Engineer: A helix glutamate lies among greasy side chains on our target, a CinA C-terminal domain-containing protein from Actinomycetota.

The target sequence is MTALLAARVVKACIDTGVTLATAESLTAGLVAARIAEVPGCSAMLRGGVIAYATDVKAQVLGLNQISLEQVVSEEVASQLAQAATRVLGSDIGVGTTGVAGPDWLAGQPPGTVWIAVFDARSDVTLTTRLELKGDRAAIREGTVFASLELVLALLAKAGE

The starting nanobody is QVQLQESGGGLVQAGGSLKLSCTASGLTLSKYGVGWFRQIARKKREFVASIGGIAGIKNYLDSVKGRFIISRDDAKNTLYLQMNSLKPEDTAVYYCAASNYSLDEEIVDFDGYWGQGTQVTVSS

Backbone model:
């Protein structure tokens, strides 16, 4: 389903000599997995960390404990993206955090998602907040699409 | 209450042009993957064109590239499809759709928001 968009990400990264890694909560590795479906992805995909539990974000990725008081937030998504570049040694990092449902989390309804993409070369971060509809699978899949699109937006800014 | 309403369909001779509109209420089109699909009688619905919700990336069915132009007016919350150089094989009911996903050729059956459709008929 996401193959065309993922192929564009892989090509854009290879064409510009850029590597990418992910730090994923609600998507649980689906962003990296979709990229990995593209032949040739080893030229740009460094890997990913599934940091599903809140304490794992601090323990494995070194996220700030104060920031984790609001785990579904712009700040946590940004720190996930930054941590991905640091831990996995990539140029670009992708961070995902949000409420896949069906239950609410921390007073936020299913479909509330923050994603971030970070370019360690320029210290530029792009973030967006999503209000996704549908069941758990639709919310996680929508996050994958949005993450890949945001990577392309980040790469387009870098070429300016 | 989400509603997508298409307009601008009609009868046109081959080689002619039409511009379809889709006005949304109850959602902000710029936050969604939005696009046009069409259904030819007794066939499955097929993708025509889309704009992504995050970066505005446009996709087109190969057979309409260079003839159809998708655009969006965020202030009017309206999606457009300018259809030029129309051919009889473009005859179909055209649907506006909105999705969590960026839409393309491979995403034809999904849970999302759909309009009721507008008929486009291209005569020989």
């Amino acid at each position: 389903m996401t193959a065309l968009l993922a192929a564009r990400v892989v090509k854009a990264c290879i064409d510009t000599g850029v590597t990418l890694a992910t730090a994923e909560s609600l998507t649980a590795g689906l962003v990296a997995a979709r990229i990995a479906e593209v032949p040739g992805c080893s030229a740009m995909l460094r890997g990913g960390v599934i940091a599903y539990a809140t304490d794992v974000k601090a323990q494995v990725l070194g996220l700030n404990q104060i920031s984790l008081e609001q785990v579904v937030s712009e700040e946590v998504a940004s720190q996930l993206a930054q941590a991905a570049t640091r831990v996995l040694g990539s140029d670009i990092g992708v961070g995902t955090t949000g409420v896949a449902g069906p239950d609410w989390l921390a007073g936020q309804p299913p479909g509330t998602v923050w994603i971030a993409v970070f370019d360690a070369r320029s210290d530029v971060t792009l973030t967006t907040r999503l209000e996704l509809k549908g069941d758990r699978a639709a919310i996680r899949e929508g996050t994958v699409f949005a993450s890949l699109e945001l990577v392309l937006a980040l790469l387009a800014k870098a070429g300016e | 209450q989400v509603q997508l309403q298409e307009s601008g369909g009609g009868l046109v001779q081959a080689g002619g042009s039409l511009k379809l509109s889709c006005t949304a209420s109850g959602l902000t089109l710029s936050k969604y993957g939005v696009g046009w699909f069409r259904q030819i009688a007794r066939k499955k619905r097929e993708f025509v064109a889309s704009i992504g919700g995050i970066a505005g990336i446009k996709n087109y069915l190969d057979s309409v590239k260079g003839r159809f132009i998708i655009s969006r007016d965020d202030a009017k919350n309206t999606l457009y499809l300018q259809m030029n150089s129309l051919k009889p094989e473009d005859t179909a009911v055209y649907y506006c759709a909105a999705s969590n996903y960026s839409l393309d050729e491979e995403i034809v059956d999904f849970d999302g928001y759909w309009g009721q459709g507008t008929q486009v008929t291209v005569s020989s």

Analyst: That is the target's Glu149, numbering sequentially rather than by an antibody scheme. The binder's CDR2 backbone and CDR3 Ser102 hydrogen-bond to it. Every structure here, and every verdict on binding, comes from computation rather than measurement.

Engineer: What does the candidate G52D+N100D+Y101F do?

Analyst: It is predicted to be harmful, with no reliable binding pose. In the parent sequence, Gly52 grazes the target's Glu149, Asn100 hydrogen-bonds to its Lys133 backbone, and Tyr101 meets its Glu141, Gly142 and Phe145. New acids may be repelled by these glutamates, but no mutation is isolated.

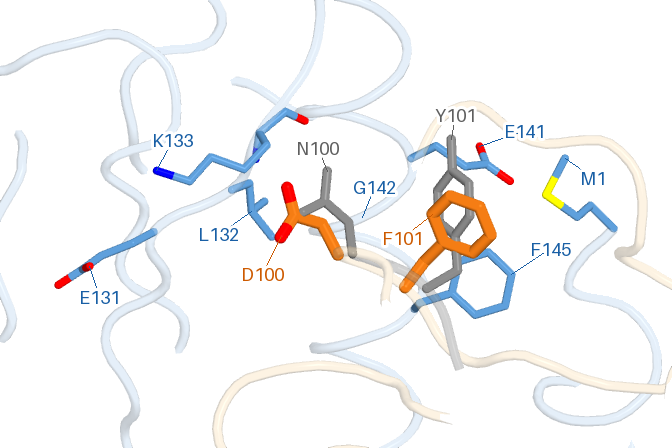
N100D and Y101F overlaid on the earlier pose near target Lys133 and Phe145, with old side chains gray, new ones orange and target residues blue. These views use one predicted model apiece and draw its polar contacts as dashes; only those that persist from model to model count as bonds in the text.

Engineer: And N100W alone?

Analyst: It scores below the parent and finds no convincing placement. Tryptophan may be too bulky where asparagine fits against the target's Leu132 and Lys133.

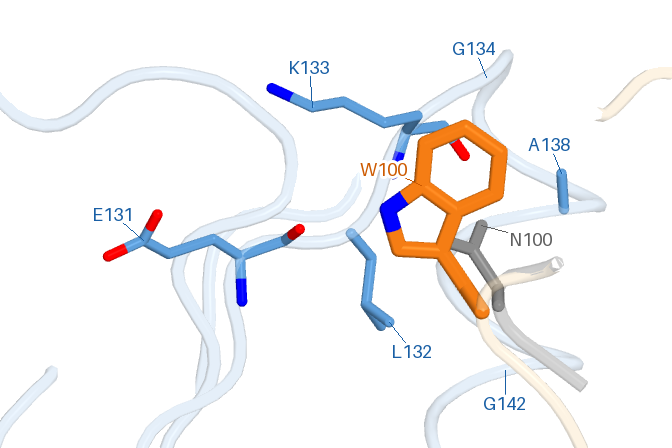
N100W overlaid on the earlier pose near target Leu132 and Lys133.

Engineer: What about I54L+Y101R?

Analyst: Predicted binding is weaker, and the pose is uncertain. Ile54 normally nestles among the target's Thr128, Ala146, Glu149 and Leu150. Leucine's different branching could fit badly, or arginine could replace the ring at 101 poorly.

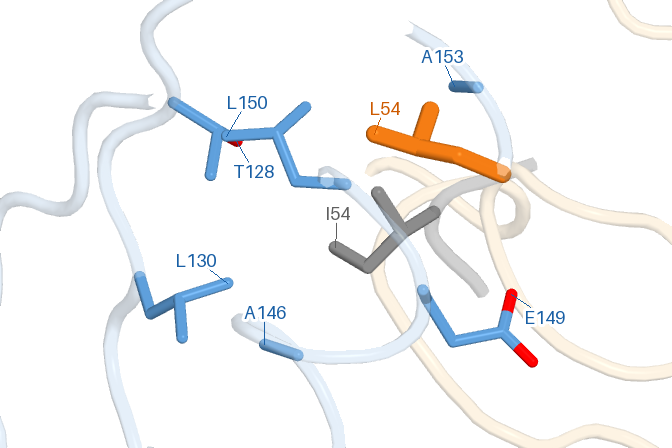
I54L near target Thr128, Ala146, Glu149 and Leu150.

Engineer: How does I57Y fare?

Analyst: It comes out behind, without a dependable pose. Ile57 lies against the target's Glu149 and Leu152, perhaps too snugly for a ring.

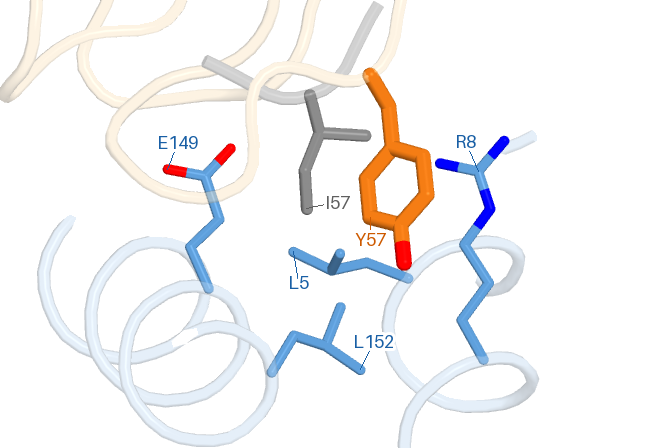
I57Y near target Glu149 and Leu152.

Engineer: And I54V?

Analyst: It is predicted to be helpful and becomes the parent. Valine keeps the target's Ala146, Glu149 and Leu150, including the backbone hydrogen bond to Glu149. It releases target Thr128, while binder Ile107 leaves target Met1. The shorter branched side chain may simply seat better.

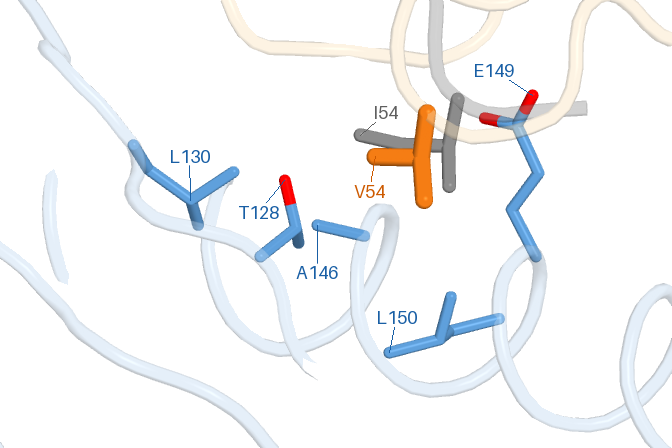
I54V near target Ala146, Glu149 and Leu150.

Engineer: What happens with I107V?

Analyst: It is predicted to be harmless but no improvement, so Ile107 stays. Both touch the target's Phe145, suggesting that isoleucine's extra carbon adds little.

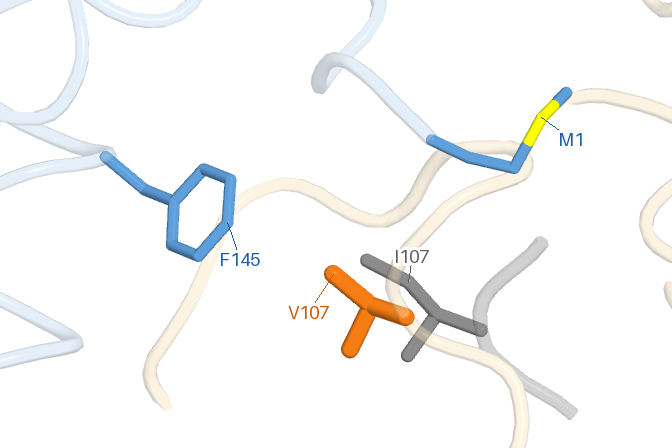
I107V near target Met1 and Phe145.

Engineer: What about G56N+E105Y?

Analyst: The pair is predicted to stabilize the complex and is carried forward. Asn56 retains glycine's backbone hydrogen bond to the target's Glu149. Tyr105 covers target Met1 and Leu4, where glutamate only brushed Leu4. Binder Gly53 and Lys58 gain backbone hydrogen bonds to target Glu149 and Arg8, respectively, and binder Glu106 reaches Met1. Either mutation could be responsible.

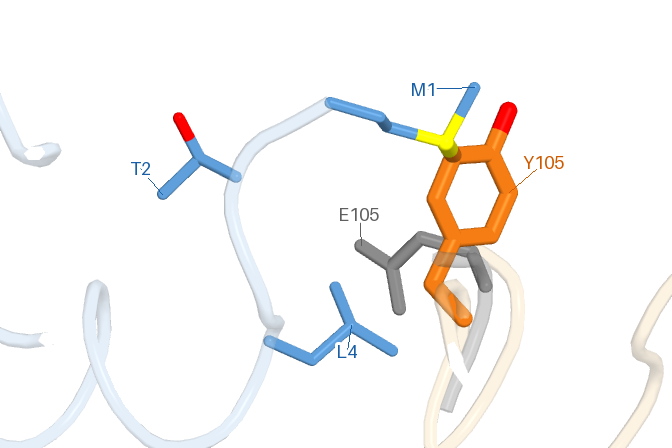
E105Y near target Met1 and Leu4, with the old binder overlaid on the new pose.

Engineer: How does Y101L compare?

Analyst: It scores below the parent. Tyr101 now rests against the target's Leu132 and Ala138, hydrogen-bonding to the Ala138 backbone. Leucine has no hydroxyl and touches target Glu141 instead. Binder Gly53 also loses its bond to target Glu149.

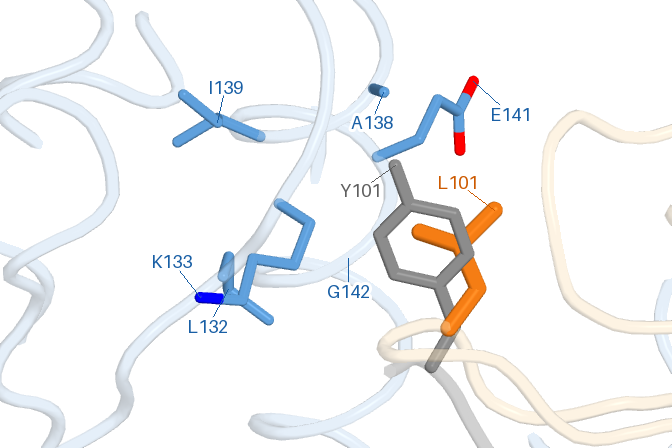
Y101L near target Leu132, Ala138 and Glu141.

Engineer: And L29F+Y101L+Y105E?

Analyst: This comes out ahead and becomes the parent. Leu101 trades the target's Leu132 and Ala138 for Glu141 and Phe145. Glu105 gives up target Met1 but keeps Leu4, which binder Glu106 also reaches. Binder Ile57 and Lys58 lose backbone hydrogen bonds, and Asn100 loses side-on packing with target Lys133. Position 29, in CDR1, has no consistent target contact before or after. Leucine's value apparently depends on its surroundings.

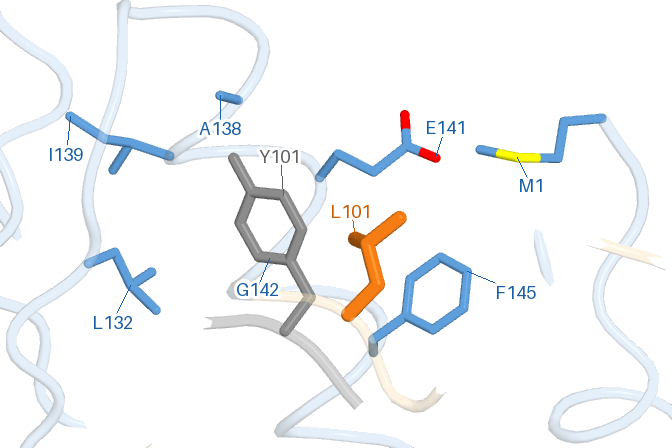
Y101L near target Ala138, Glu141 and Phe145.

Engineer: What does E105D+I107T do?

Analyst: Predicted binding is much weaker. The shorter Asp105 hardly reaches the target's Leu4, and Thr107 loses isoleucine's contacts with target Met1, Ala3 and Phe145. Binder Val54 and Glu106 shed contacts too. Despite regained backbone bonds elsewhere, less nonpolar contact is a plausible cost, though neither mutation is tested separately.

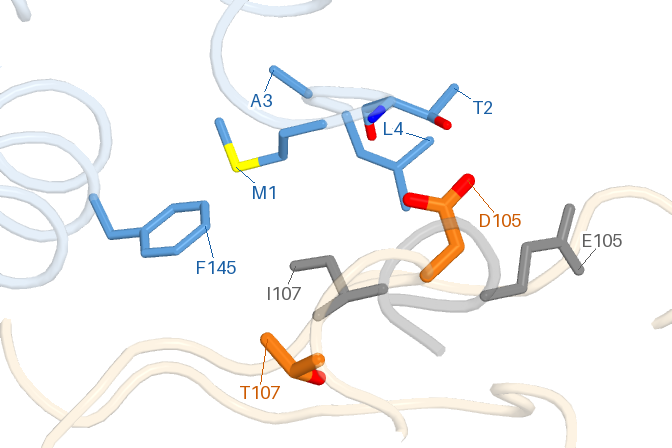
I107T and E105D near target Met1, Ala3, Leu4 and Phe145.

Engineer: And A55S?

Analyst: It scores far below the parent. Serine keeps alanine's contacts with the target's Glu149 and adds a hydrogen bond to it. However, binder Asn56 loses its backbone bond there, Ile57 pulls away, and Asp104 loses its bond to the target's Leu4 backbone. The hydroxyl may disturb an already well-arranged loop.

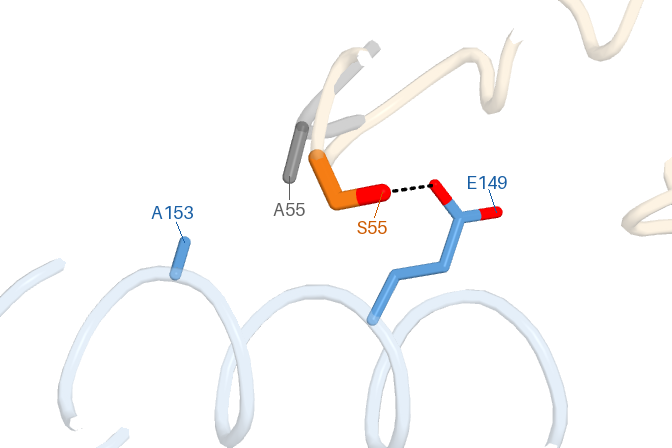
A55S near target Glu149 and Ala153.

Engineer: What about G53D+L101A?

Analyst: It is predicted to destabilize the complex severely, leaving no credible pose. Aspartate adds charge where glycine skims the target's Glu149, while alanine removes most of the side chain touching target Glu141 and Phe145. Either could matter.

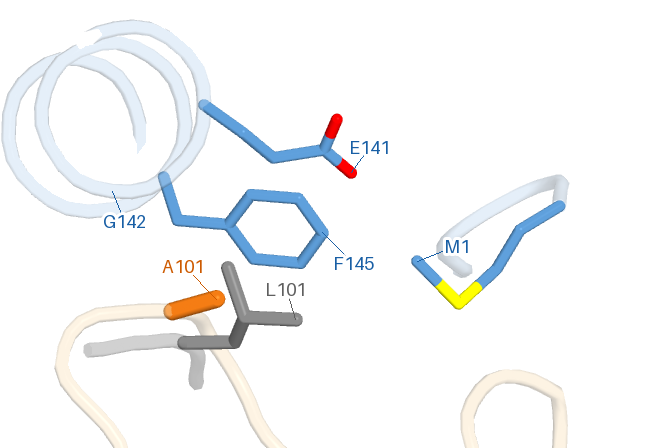
L101A overlaid on the earlier pose near target Glu141 and Phe145.

Engineer: How does L101Y fare?

Analyst: It comes out far behind. Tyrosine touches the target's Gly142 and Phe145, giving up Glu141 without recovering its bond to Ala138. Binder Asp104 also loses its bond to target Leu4. This single reversal supports leucine in the current parent, although tyrosine is preferred in the earlier one.

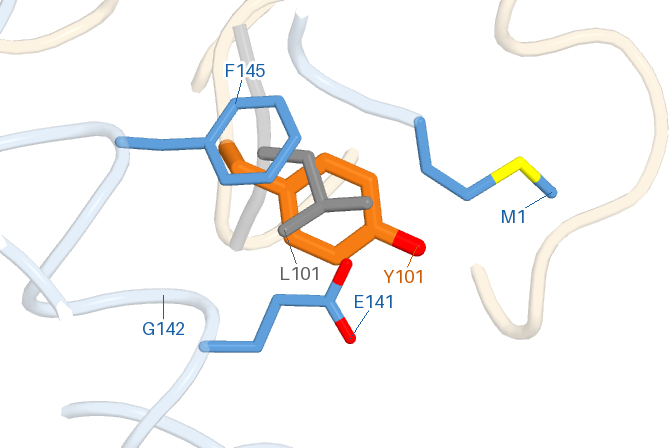
L101Y near target Glu141, Gly142 and Phe145.

Engineer: And S102G?

Analyst: It is predicted to be very harmful. Glycine cannot make serine's hydrogen bond to the target's Glu149 and only grazes Phe145. Neighbouring Asn100 loses its bond to target Lys133, and Leu101 leaves target Glu141, despite some gains in CDR2. Serine probably helps hold CDR3 in register.

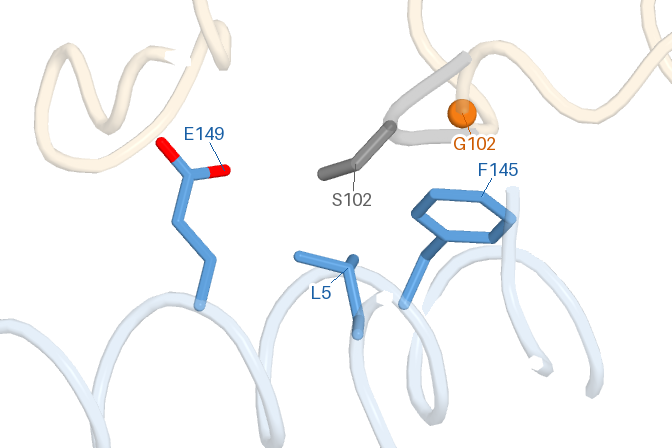
S102G near target Phe145 and Glu149.

Engineer: What happens with D109M+Y113A?

Analyst: The candidate scores far below the parent. Asp109 and Tyr113 only skim the target's Met1 and Lys133, respectively, and neither replacement holds a contact. Binder Ser102 loses its bond to target Glu149, and Ile107 leaves target Phe145. The original residues may support CDR3's shape, but their roles cannot be separated.

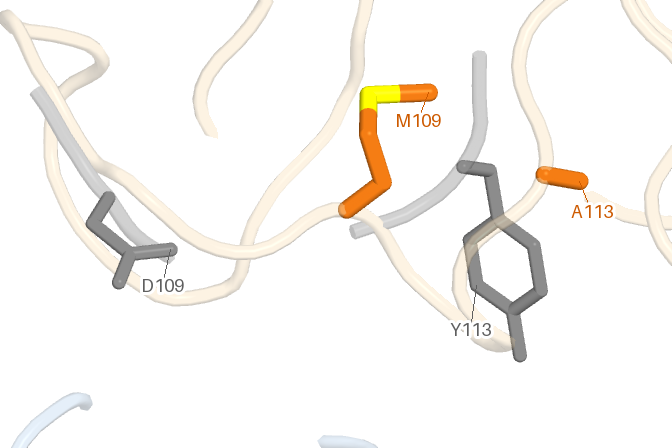
D109M and Y113A, with the old binder overlaid on the new pose and no target residue close enough to draw.

Engineer: And Y113W?

Analyst: Predicted binding is stronger, so it joins the parent sequence. Tryptophan lies against the target's Lys133, which tyrosine hardly reaches. The larger ring plausibly covers more of lysine's hydrocarbon stem.

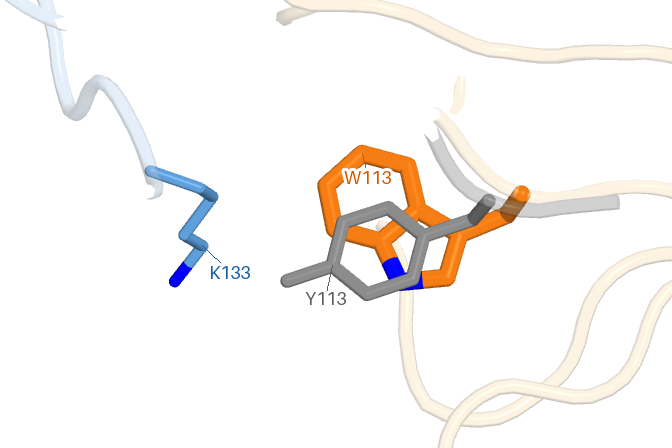
Y113W near target Lys133.

Engineer: What does G53D do alone?

Analyst: It is predicted to be very harmful, and no trustworthy pose emerges. Replacing the glycine beside the target's Glu149 may cause crowding, charge repulsion or backbone strain. This mutation could by itself account for the G53D+L101A result.

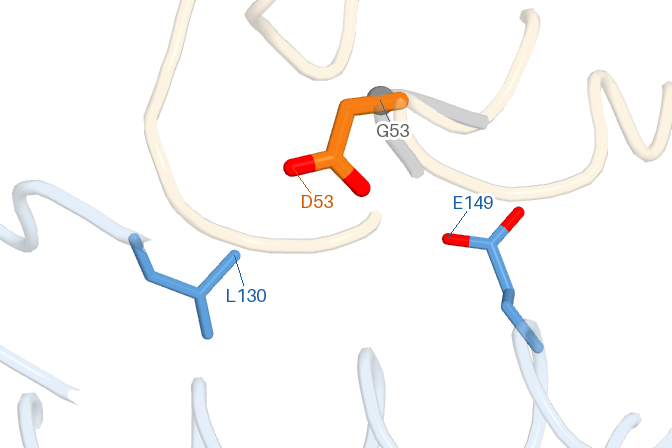
G53D near target Leu130 and Glu149.

Engineer: Which design is best overall?

Analyst: The one carrying L29F+I54V+G56N+Y101L+Y113W, which scores far above the start and has a confidently modelled interface.

Its sequence is QVQLQESGGGLVQAGGSLKLSCTASGLTFSKYGVGWFRQIARKKREFVASIGGVANIKNYLDSVKGRFIISRDDAKNTLYLQMNSLKPEDTAVYYCAASNLSLDEEIVDFDGWWGQGTQVTVSS

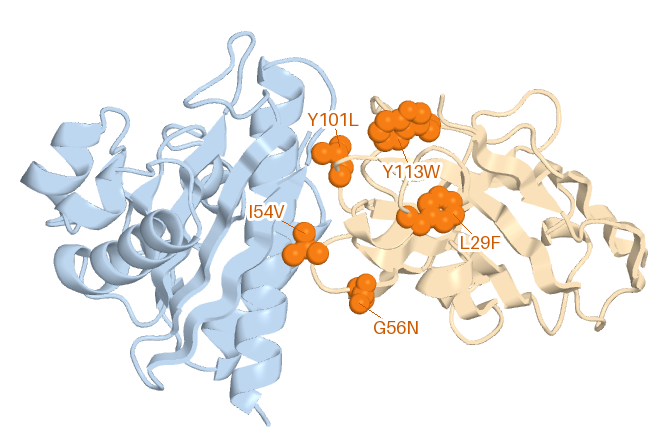
The final complex, with target pale blue, binder pale orange and side chains differing from the start as orange spheres.

Engineer: So what does this target want from a binder?

Analyst: The predictions favor surrounding the target's Glu149 with backbone hydrogen bonds from binder residues 54 to 56, plus Ser102's hydroxyl. They favor compact nonpolar side chains nearby: Val54 against target Ala146 and Leu150, Ala55 beside Glu149, and Ile57 against Leu152. The target's Phe145 suits binder Ile107, with valine tolerated in an earlier parent, and Leu101, given the right background.

At the edges, the target's Lys133 takes a backbone hydrogen bond from binder Asn100 and a broad ring at 113. Binder Asp104, Glu105 and Glu106 surround target Leu4. Binder Lys31 forms a salt bridge with target Glu131, and Asn59 hydrogen-bonds to target Arg8, though neither is tested by mutation.

The predictions disfavor aspartate at binder position 53, serine at 55, large rings at 57 or 100, glycine at 102, and shortening 105 while making 107 polar. An extra hydrogen bond appears to be a poor trade when it displaces those already there.